# Nanobody mutations at the interface with a DUF2007 domain

The target was a DUF2007 domain-containing protein from a Bacteroidales bacterium, and the sequence used may be one domain of it. The site combined helical surfaces, a β-strand and nearby loops. All structures were modelled, so every effect on binding is a prediction and not a measurement.

Target sequence: MKEEHKSETTLVFTGLKWEAEIIKGLLESNDIRCIVENSSLSVFSPYIDSQGAKIFVLNENAELAKNLIENKEE

Starting nanobody (VHH): QVQLVESGGGLVQAGGSLRLSCAASGYTSSLLIVGWYRQAPGKERELVAGILLRAGATYYADSVKGRFTISRDNAKNTVYLQMNSLKPEDTAVYYCAANAGIYDPSPYWGQGTQVTVSS

Predicted structure:
């Protein structure tokens, strides 16, 4: 089941686990189902011991999801 | 390149309040998320609060919920941490961190600002 959805999904966020939690909440409040995959990050961190996360959405929702996340100013 | 500068730290009595600022400069239009972290001597740096700049969605560590409020003023490229009902255990150096790009997990860090809460 999980492996099948990767062929039908688009990565829309890579970051820290807490960041993924707020982005997951944002996407779900807009009726976009997302899958959060825990991952090792190459985040440089003598300062924090952090785990990373990736968020995937269905291909059809990828552009909407990115627009909700991205800060487009000016 | 983005530069972050924290300010607003200081000495305050328990029960008091402080407001920290994280001012961003450089290519700030790419910033997605700002987090406030803190580090007490001998301890690991820990997340305190975070905010998604466009949508305003927030995250709080359990230890600060109800006492701290993160907010932003996008026109000033500044994120704030309002800290109320301060306790001695809130004593730490506070750092802001900012991420750019939805695929780049490497944050920019500020230099830190000291908060000391006396009993």
């Amino acid at each position: 089941m999980k492996e099948e959805h990767k062929s039908e999904t688009t990565l829309v966020f890579t970051g820290l686990k807490w960041e993924a939690e707020i982005i997951k909440g944002l996407l779900e409040s807009n009726d976009i189902r997302c899958i959060v995959e825990n991952s090792s990050l190459s985040v440089f961190s003598p300062y924090i011991d952090s785990q990373g996360a990736k968020i995937f959405v269905l291909n059809e929702n990828a552009e909407l999801a990115k627009n909700l996340i991205e800060n487009k100013e000016e | 390149q983005v530069q972050l500068v924290e300010s607003g730290g200081g000495l305050v009595q328990a029960g008091g309040s402080l407001r920290l600022s994280c001012a961003a400069s450089g290519y700030t239009s790419s910033l997605l998320i700002v987090g406030w972290y803190r580090q007490a001597p001998g301890k690991e740096r820990e997340l305190v609060a975070g905010i998604l700049l466009r949508a305003g969605a927030t995250y709080y560590a359990d230890s600060v919920k109800g006492r701290f409020t993160i907010s932003r003023d996008n026109a000033k490229n500044t994120v704030y941490l309002q800290m109320n009902s301060l306790k001695p255990e809130d004593t730490a150096v506070y750092y802001c961190a900012a991420n750019a790009g939805i695929y780049d997990p490497s944050p920019y860090w500020g230099q830190g600002t000291q908060v000391t809460v006396s009993s």

Residues are numbered sequentially along each chain, not by an antibody scheme. Each step mutated the nanobody and compared it with the parent, the best design up to that point.

## The strand edge and the surface around target W18

Step 1 combined N99H and I102R in CDR3. N99 had hydrogen-bonded to target E19, while I102 had packed against target V12, F13, K66, I69 and E70 and paired its backbone with that of T14. The predicted change in binding was an increase, and the variant became the parent. H99 kept the E19 bond, packed on target F13 and E19, and bonded to the T14 backbone. R102 retained most of the isoleucine's contacts and formed a salt bridge with target E70, despite the like charge of K66 nearby. Either residue could have supplied the gain.

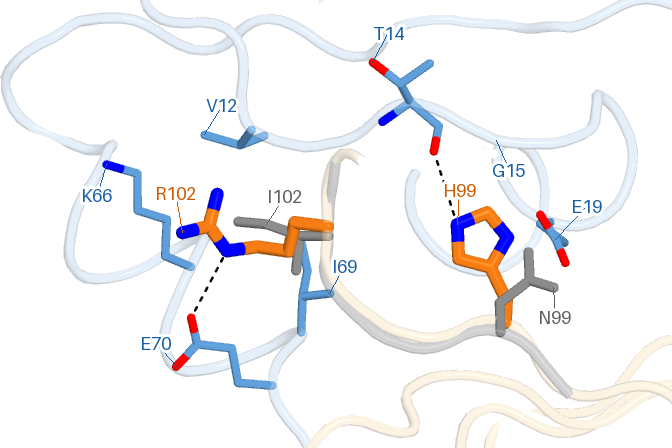
N99H and I102R near target T14, E19, K66 and E70, with old side chains in gray, new ones in orange and target residues in blue. Dashes in these pictures mark polar contacts in a single prediction; the text counts only contacts that most of the models share.

Step 2 introduced V34L in CDR1, where the valine had only grazed target W18. Modelled binding was reduced, and the mutation was dropped. Leucine came no closer to engaging W18, and nanobody R54 lost its bonds to target N67 and E73. The larger side chain may have disturbed the loops indirectly.

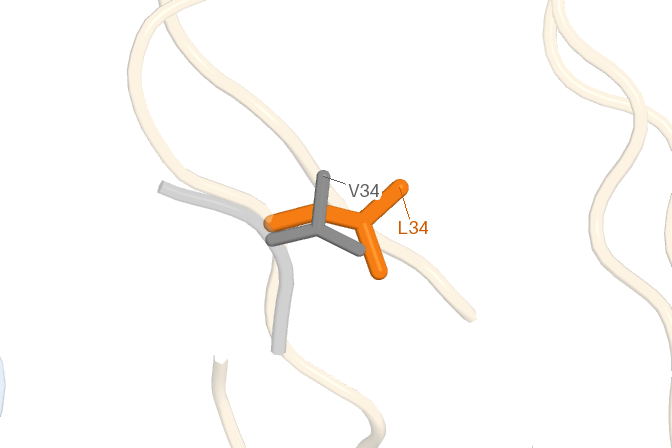
V34L, with no target residue close enough to be drawn.

Step 3 tested Y103A in CDR3. The tyrosine had packed on target L11 and V12 and hydrogen-bonded to the L11 backbone. Predicted affinity was severely compromised, and the parent was kept. The variant could not be placed reliably on the target, suggesting that the large side chain helped seat CDR3 against the strand.

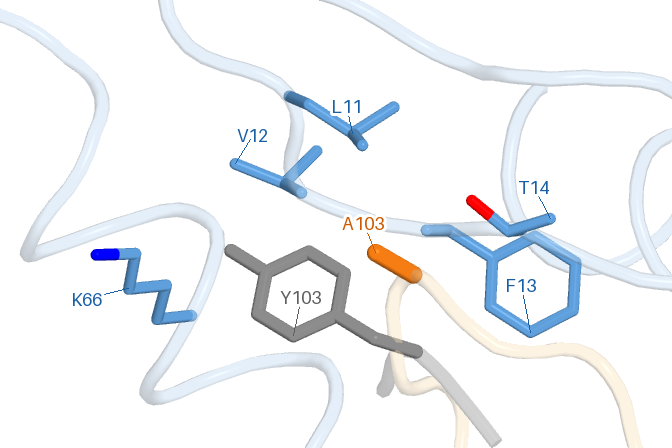
Y103A beside target L11, V12, F13, T14 and K66.

Step 4 made G35Y, replacing a CDR1 glycine that had little contact with target W18. In this variant, the modelled interaction was greatly weakened, and the mutation was discarded. Y35 did pack on W18, but the nanobody lost the contact of I33 with target I23 and the salt bridge from R54 to target E73. The ring probably crowded a space that glycine had left open.

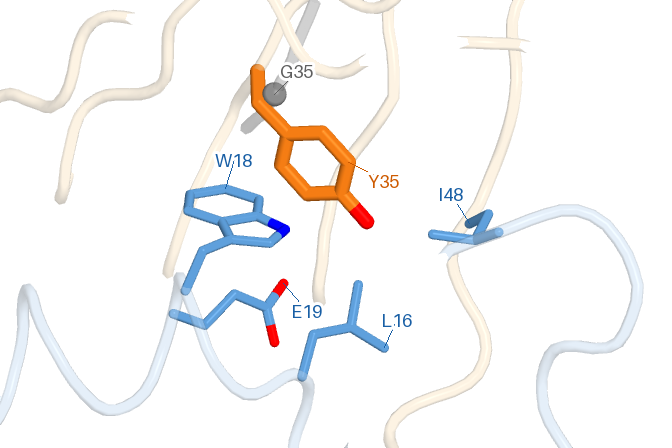
G35Y near target L16, W18, E19 and I48.

Step 5 paired G35W with H99L. G35 had lain at the margin of target W18, and H99 had engaged target F13, T14 and E19. The computed change in binding was a large decrease, so neither mutation was kept. No dependable binding mode emerged. Tryptophan may have crowded W18, and leucine could not reproduce the histidine's side-chain hydrogen bonding, but these effects were not separated.

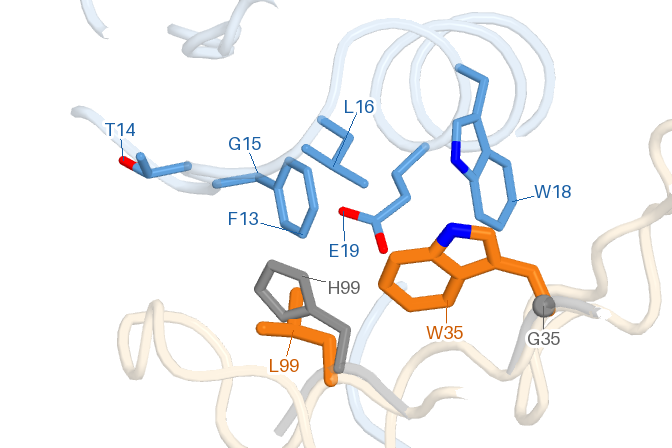
G35W and H99L laid onto the parent's pose, near target F13, T14, W18 and E19.

## CDR1 and CDR2 at the target's C-terminal end

Step 6 introduced R54S in CDR2. The arginine had bonded to the backbone of target N67, packed on E70, N71 and E73, and formed a salt bridge with E73. Binding was predicted to improve, and this variant became the parent. S54 hydrogen-bonded to the backbone of target L68 and I69, while nanobody L31, L53 and N74 gained contacts with target K72. A short hydroxyl side chain suits the exposed carbonyls at a helix end, and it probably allowed a closer fit that outweighed the lost salt bridge.

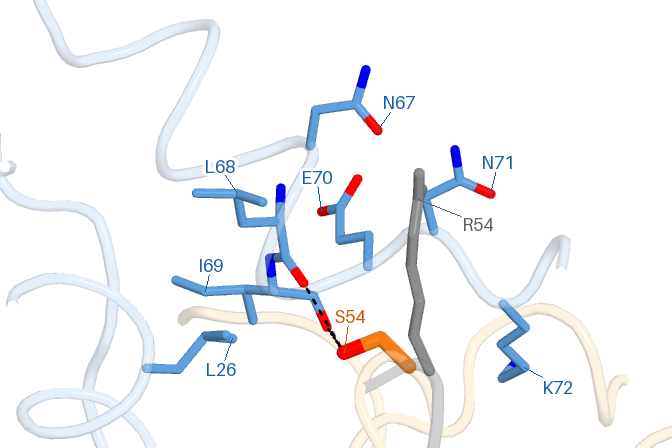
R54S beside target N67, L68, I69, E70, N71 and K72.

Step 7 examined T28Y in CDR1, where the threonine's backbone had bonded to target K72. Predicted affinity was compromised, and threonine was retained. The backbone bond moved to target N71, and nanobody L31 and L53 lost their K72 contacts. The bulky ring apparently shifted the fit against the target's tail without adding packing of its own.

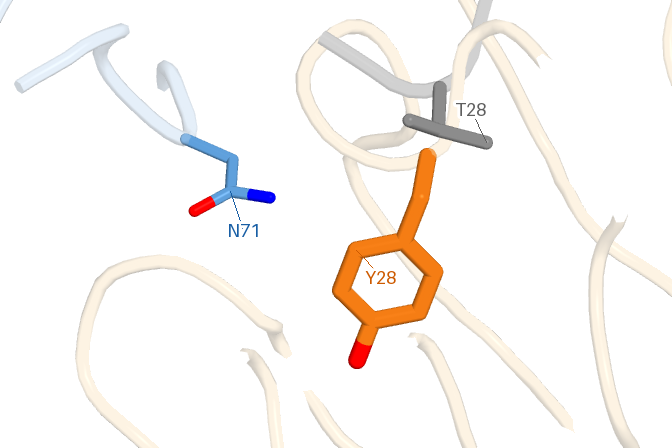
T28Y near target N71.

Step 8 made S54G, removing the side chain that had bonded to the backbone of target L68 and I69 and packed on E70 and N71. In this variant, the computed interaction was weakened, so serine stayed. Glycine made only marginal contact with the target's tail. Small size alone therefore seemed insufficient to explain the advantage of serine, whose hydroxyl probably contributed.

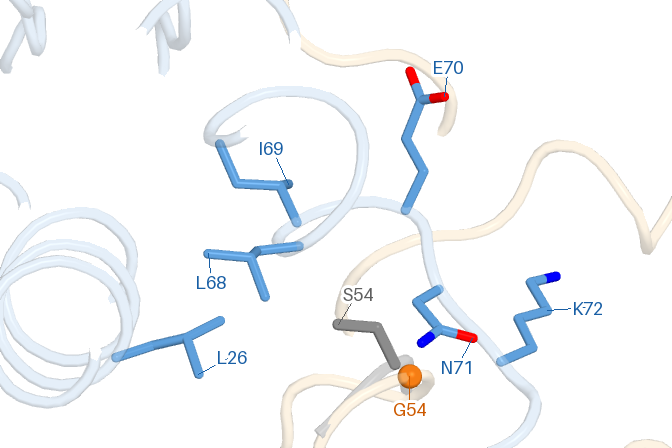
S54G beside target L68, I69, E70, N71 and K72.

## CDR3 and the adjoining face

Step 9 combined G35L with P105R. G35 had scarcely reached target W18, while P105 in CDR3 had packed on target T14, G15 and F44. The predicted change in binding was a large decrease, and both mutations were dropped. The complex could not be modelled with confidence. Added bulk at position 35 was a plausible cause, as in step 4, but so was replacing a rigid proline with a flexible, charged residue beside target F44.

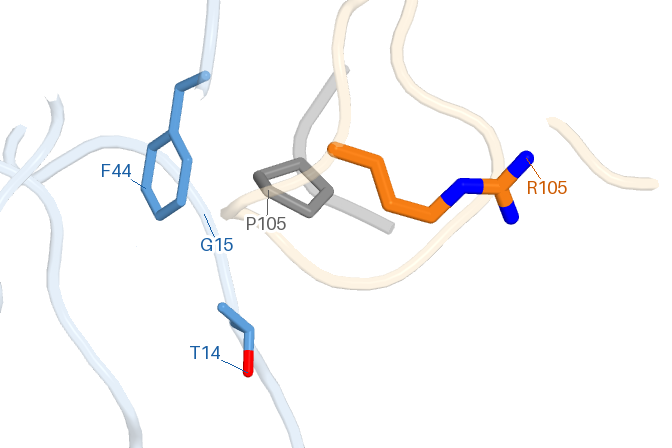
The variant laid onto the parent's pose, showing P105R near target T14, G15 and F44.

Step 10 reversed a charge with R102E. The arginine had formed a salt bridge with target E70, packed on V12, K66 and I69, and bonded to the backbone of V12 and T14. Modelled binding was sharply reduced, and the parent stood. E102 kept the backbone pairing with T14 but lost the packing and placed a negative charge near E70. Neighboring Y103 also lost contacts with the target strand. Repulsion from E70 probably outweighed any attraction to target K66.

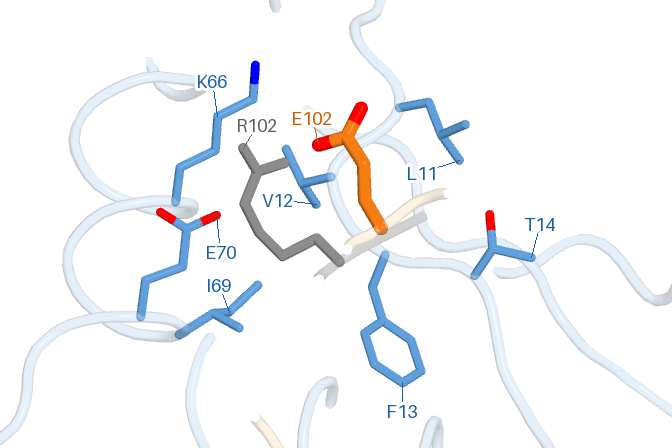
R102E among target V12, T14, K66, I69 and E70.

Step 11 tried R102K at the same arginine, which spanned the target's strand and helix from V12 to E70. Predicted affinity was compromised, though less than with glutamate, and arginine was retained. Lysine preserved the E70 salt bridge, the T14 pairing and the packing on K66 and I69, but lost the contacts with V12. Positive charge thus appeared to be only part of the requirement, with arginine's broad guanidinium group better able to connect the two surfaces.

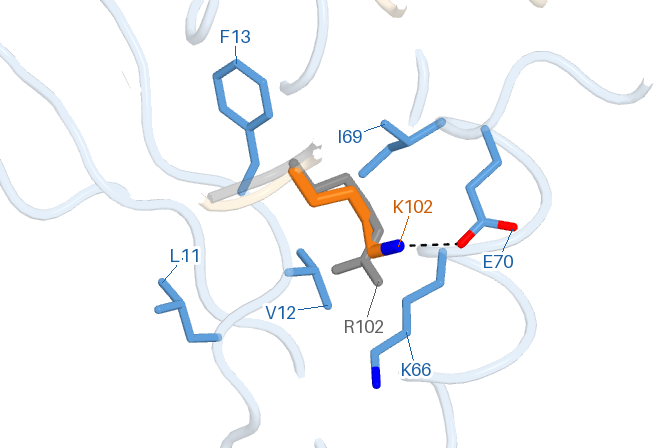
R102K among target V12, K66, I69 and E70.

## CDR1 and CDR2 along the helices

Step 12 introduced S29D in CDR1, where the serine's backbone had bonded to target K72. In this variant, the predicted interaction was essentially preserved, and the parent was left unchanged. D29 made the same backbone bond but no salt bridge with the lysine. A contact made through the main chain probably depended little on which side chain was present.

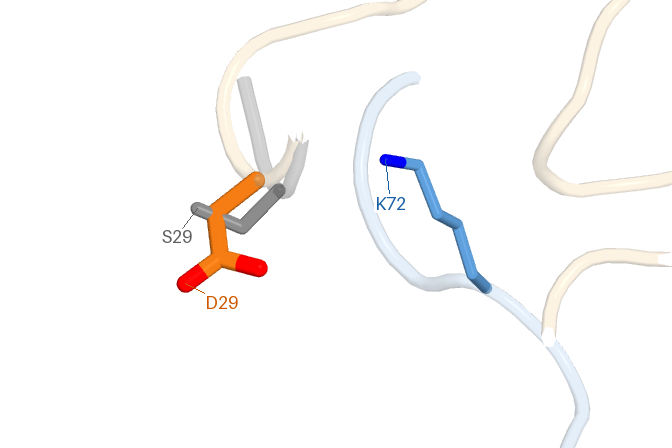
S29D beside target K72.

Step 13 tested L52S in CDR2, replacing a leucine that had packed on target I23. The computed change in binding was a large decrease, and leucine was kept. Serine only brushed target L26 and L68, while nanobody S54 lost its bond to target I69, and L31 and L53 lost their contacts with target K72. The leucine probably both covered a hydrophobic patch and positioned the rest of CDR2.

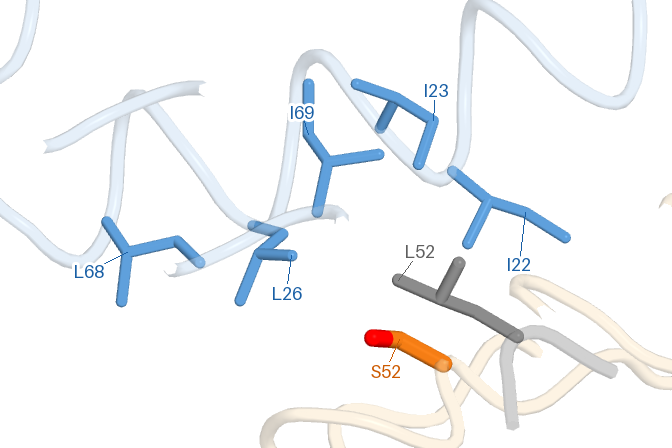
L52S near target I22, I23, L26, L68 and I69.

Step 14 made I51A at a CDR2 residue that had minimal contact with target W18 and I22. Binding was predicted to be greatly reduced, and the mutation was discarded. Alanine remained peripheral, but nanobody Y59 lost its packing on target W18, and L31 and L53 again left target K72. Direct contacts did not explain so large an effect; the isoleucine may have supported CDR2 from within the nanobody.

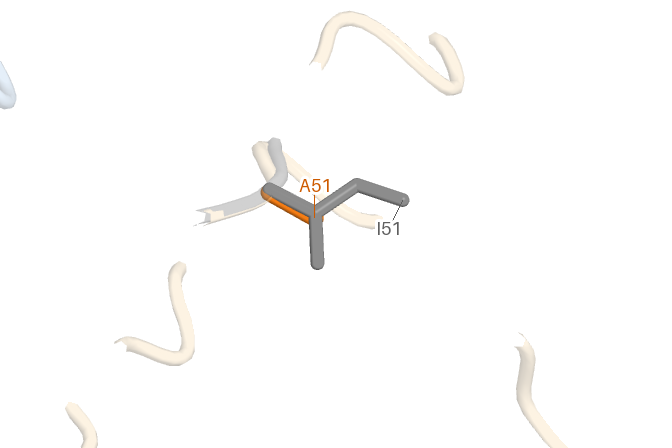
I51A, with no target residue close enough to be drawn.

## The surface around target E19

Step 15 combined L32H with H99S. L32 in CDR1 had packed on target I69 and E70, while H99 had packed on target F13 and E19 and hydrogen-bonded to T14 and E19. Predicted affinity was severely compromised, and neither mutation was carried forward. H32 hardly reached the helix, and S99 kept only the E19 bond. Both positions had given up packing, so the loss could not be assigned to either alone.

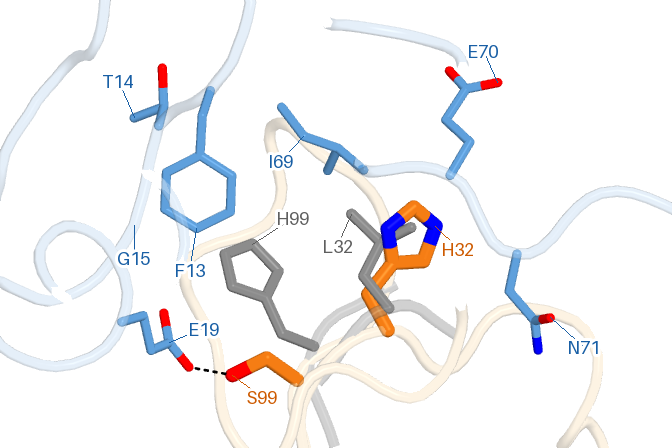
L32H and H99S near target F13, T14, E19, I69 and E70.

Step 16 introduced P107Y in CDR3, where the proline had packed on target S45. In this variant, the modelled interaction was strengthened, and the mutation was retained. Y107 packed on target L16, E19 and F44 and hydrogen-bonded to E19. Tyrosine probably suited this patch by offering a ring to the hydrophobic residues and a hydroxyl to the carboxylate. Nanobody Y103 exchanged its L11 bond and V12 packing for a backbone bond to target T14, suggesting that its exact contacts could vary.

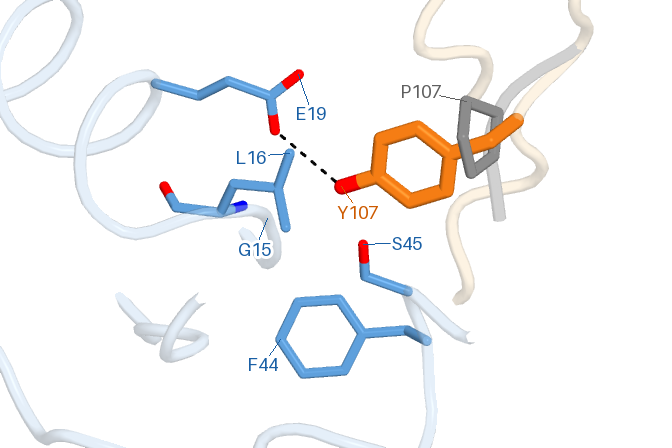
P107Y near target L16, E19, F44 and S45.

## What the predictions favor

The best design overall carried R54S, N99H, I102R and P107Y. Its interface was modelled with confidence, and it was predicted to bind far better than the starting nanobody.

Final nanobody: QVQLVESGGGLVQAGGSLRLSCAASGYTSSLLIVGWYRQAPGKERELVAGILLSAGATYYADSVKGRFTISRDNAKNTVYLQMNSLKPEDTAVYYCAAHAGRYDPSYYWGQGTQVTVSS

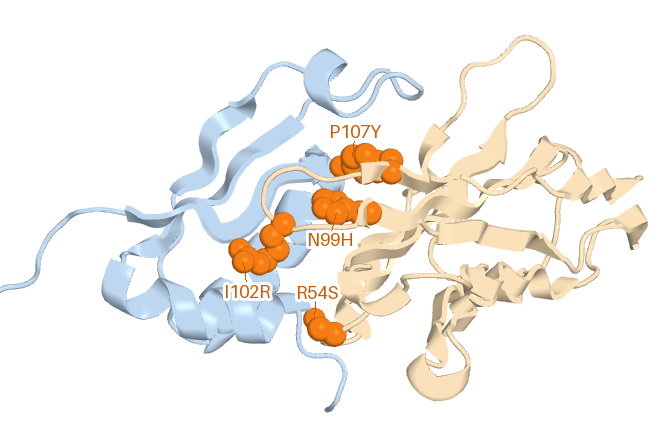
The final complex, with the target in pale blue, the nanobody in pale orange and the side chains that differ from the start as orange spheres.

The predictions favor a CDR3 that pairs with the target strand at T14. Arginine at position 102 links target V12 to E70, and a large side chain at 103, here tyrosine, lies against target L11. Histidine at 99 and tyrosine at 107 combine packing with hydrogen bonds to target E19, although the histidine's contribution was never isolated.

On the helices, the models favor hydrophobic cover, notably L52 against target I22 and I23, with I51 kept as probable internal support. Nanobody I33, Y37, L47 and Y59 surround target W18 but were not varied. At the end of the target's last helix, serine at position 54 is preferred to arginine or glycine, apparently because it fits closely and bonds to the backbone.

The predictions argue against negative charge near target E70, added bulk at nanobody positions 28, 34 and 35, and shortened side chains at 51, 52 and 103. Overall, they favor side chains that pack and hydrogen-bond together while leaving room around target W18 and preserving the fit against target K72.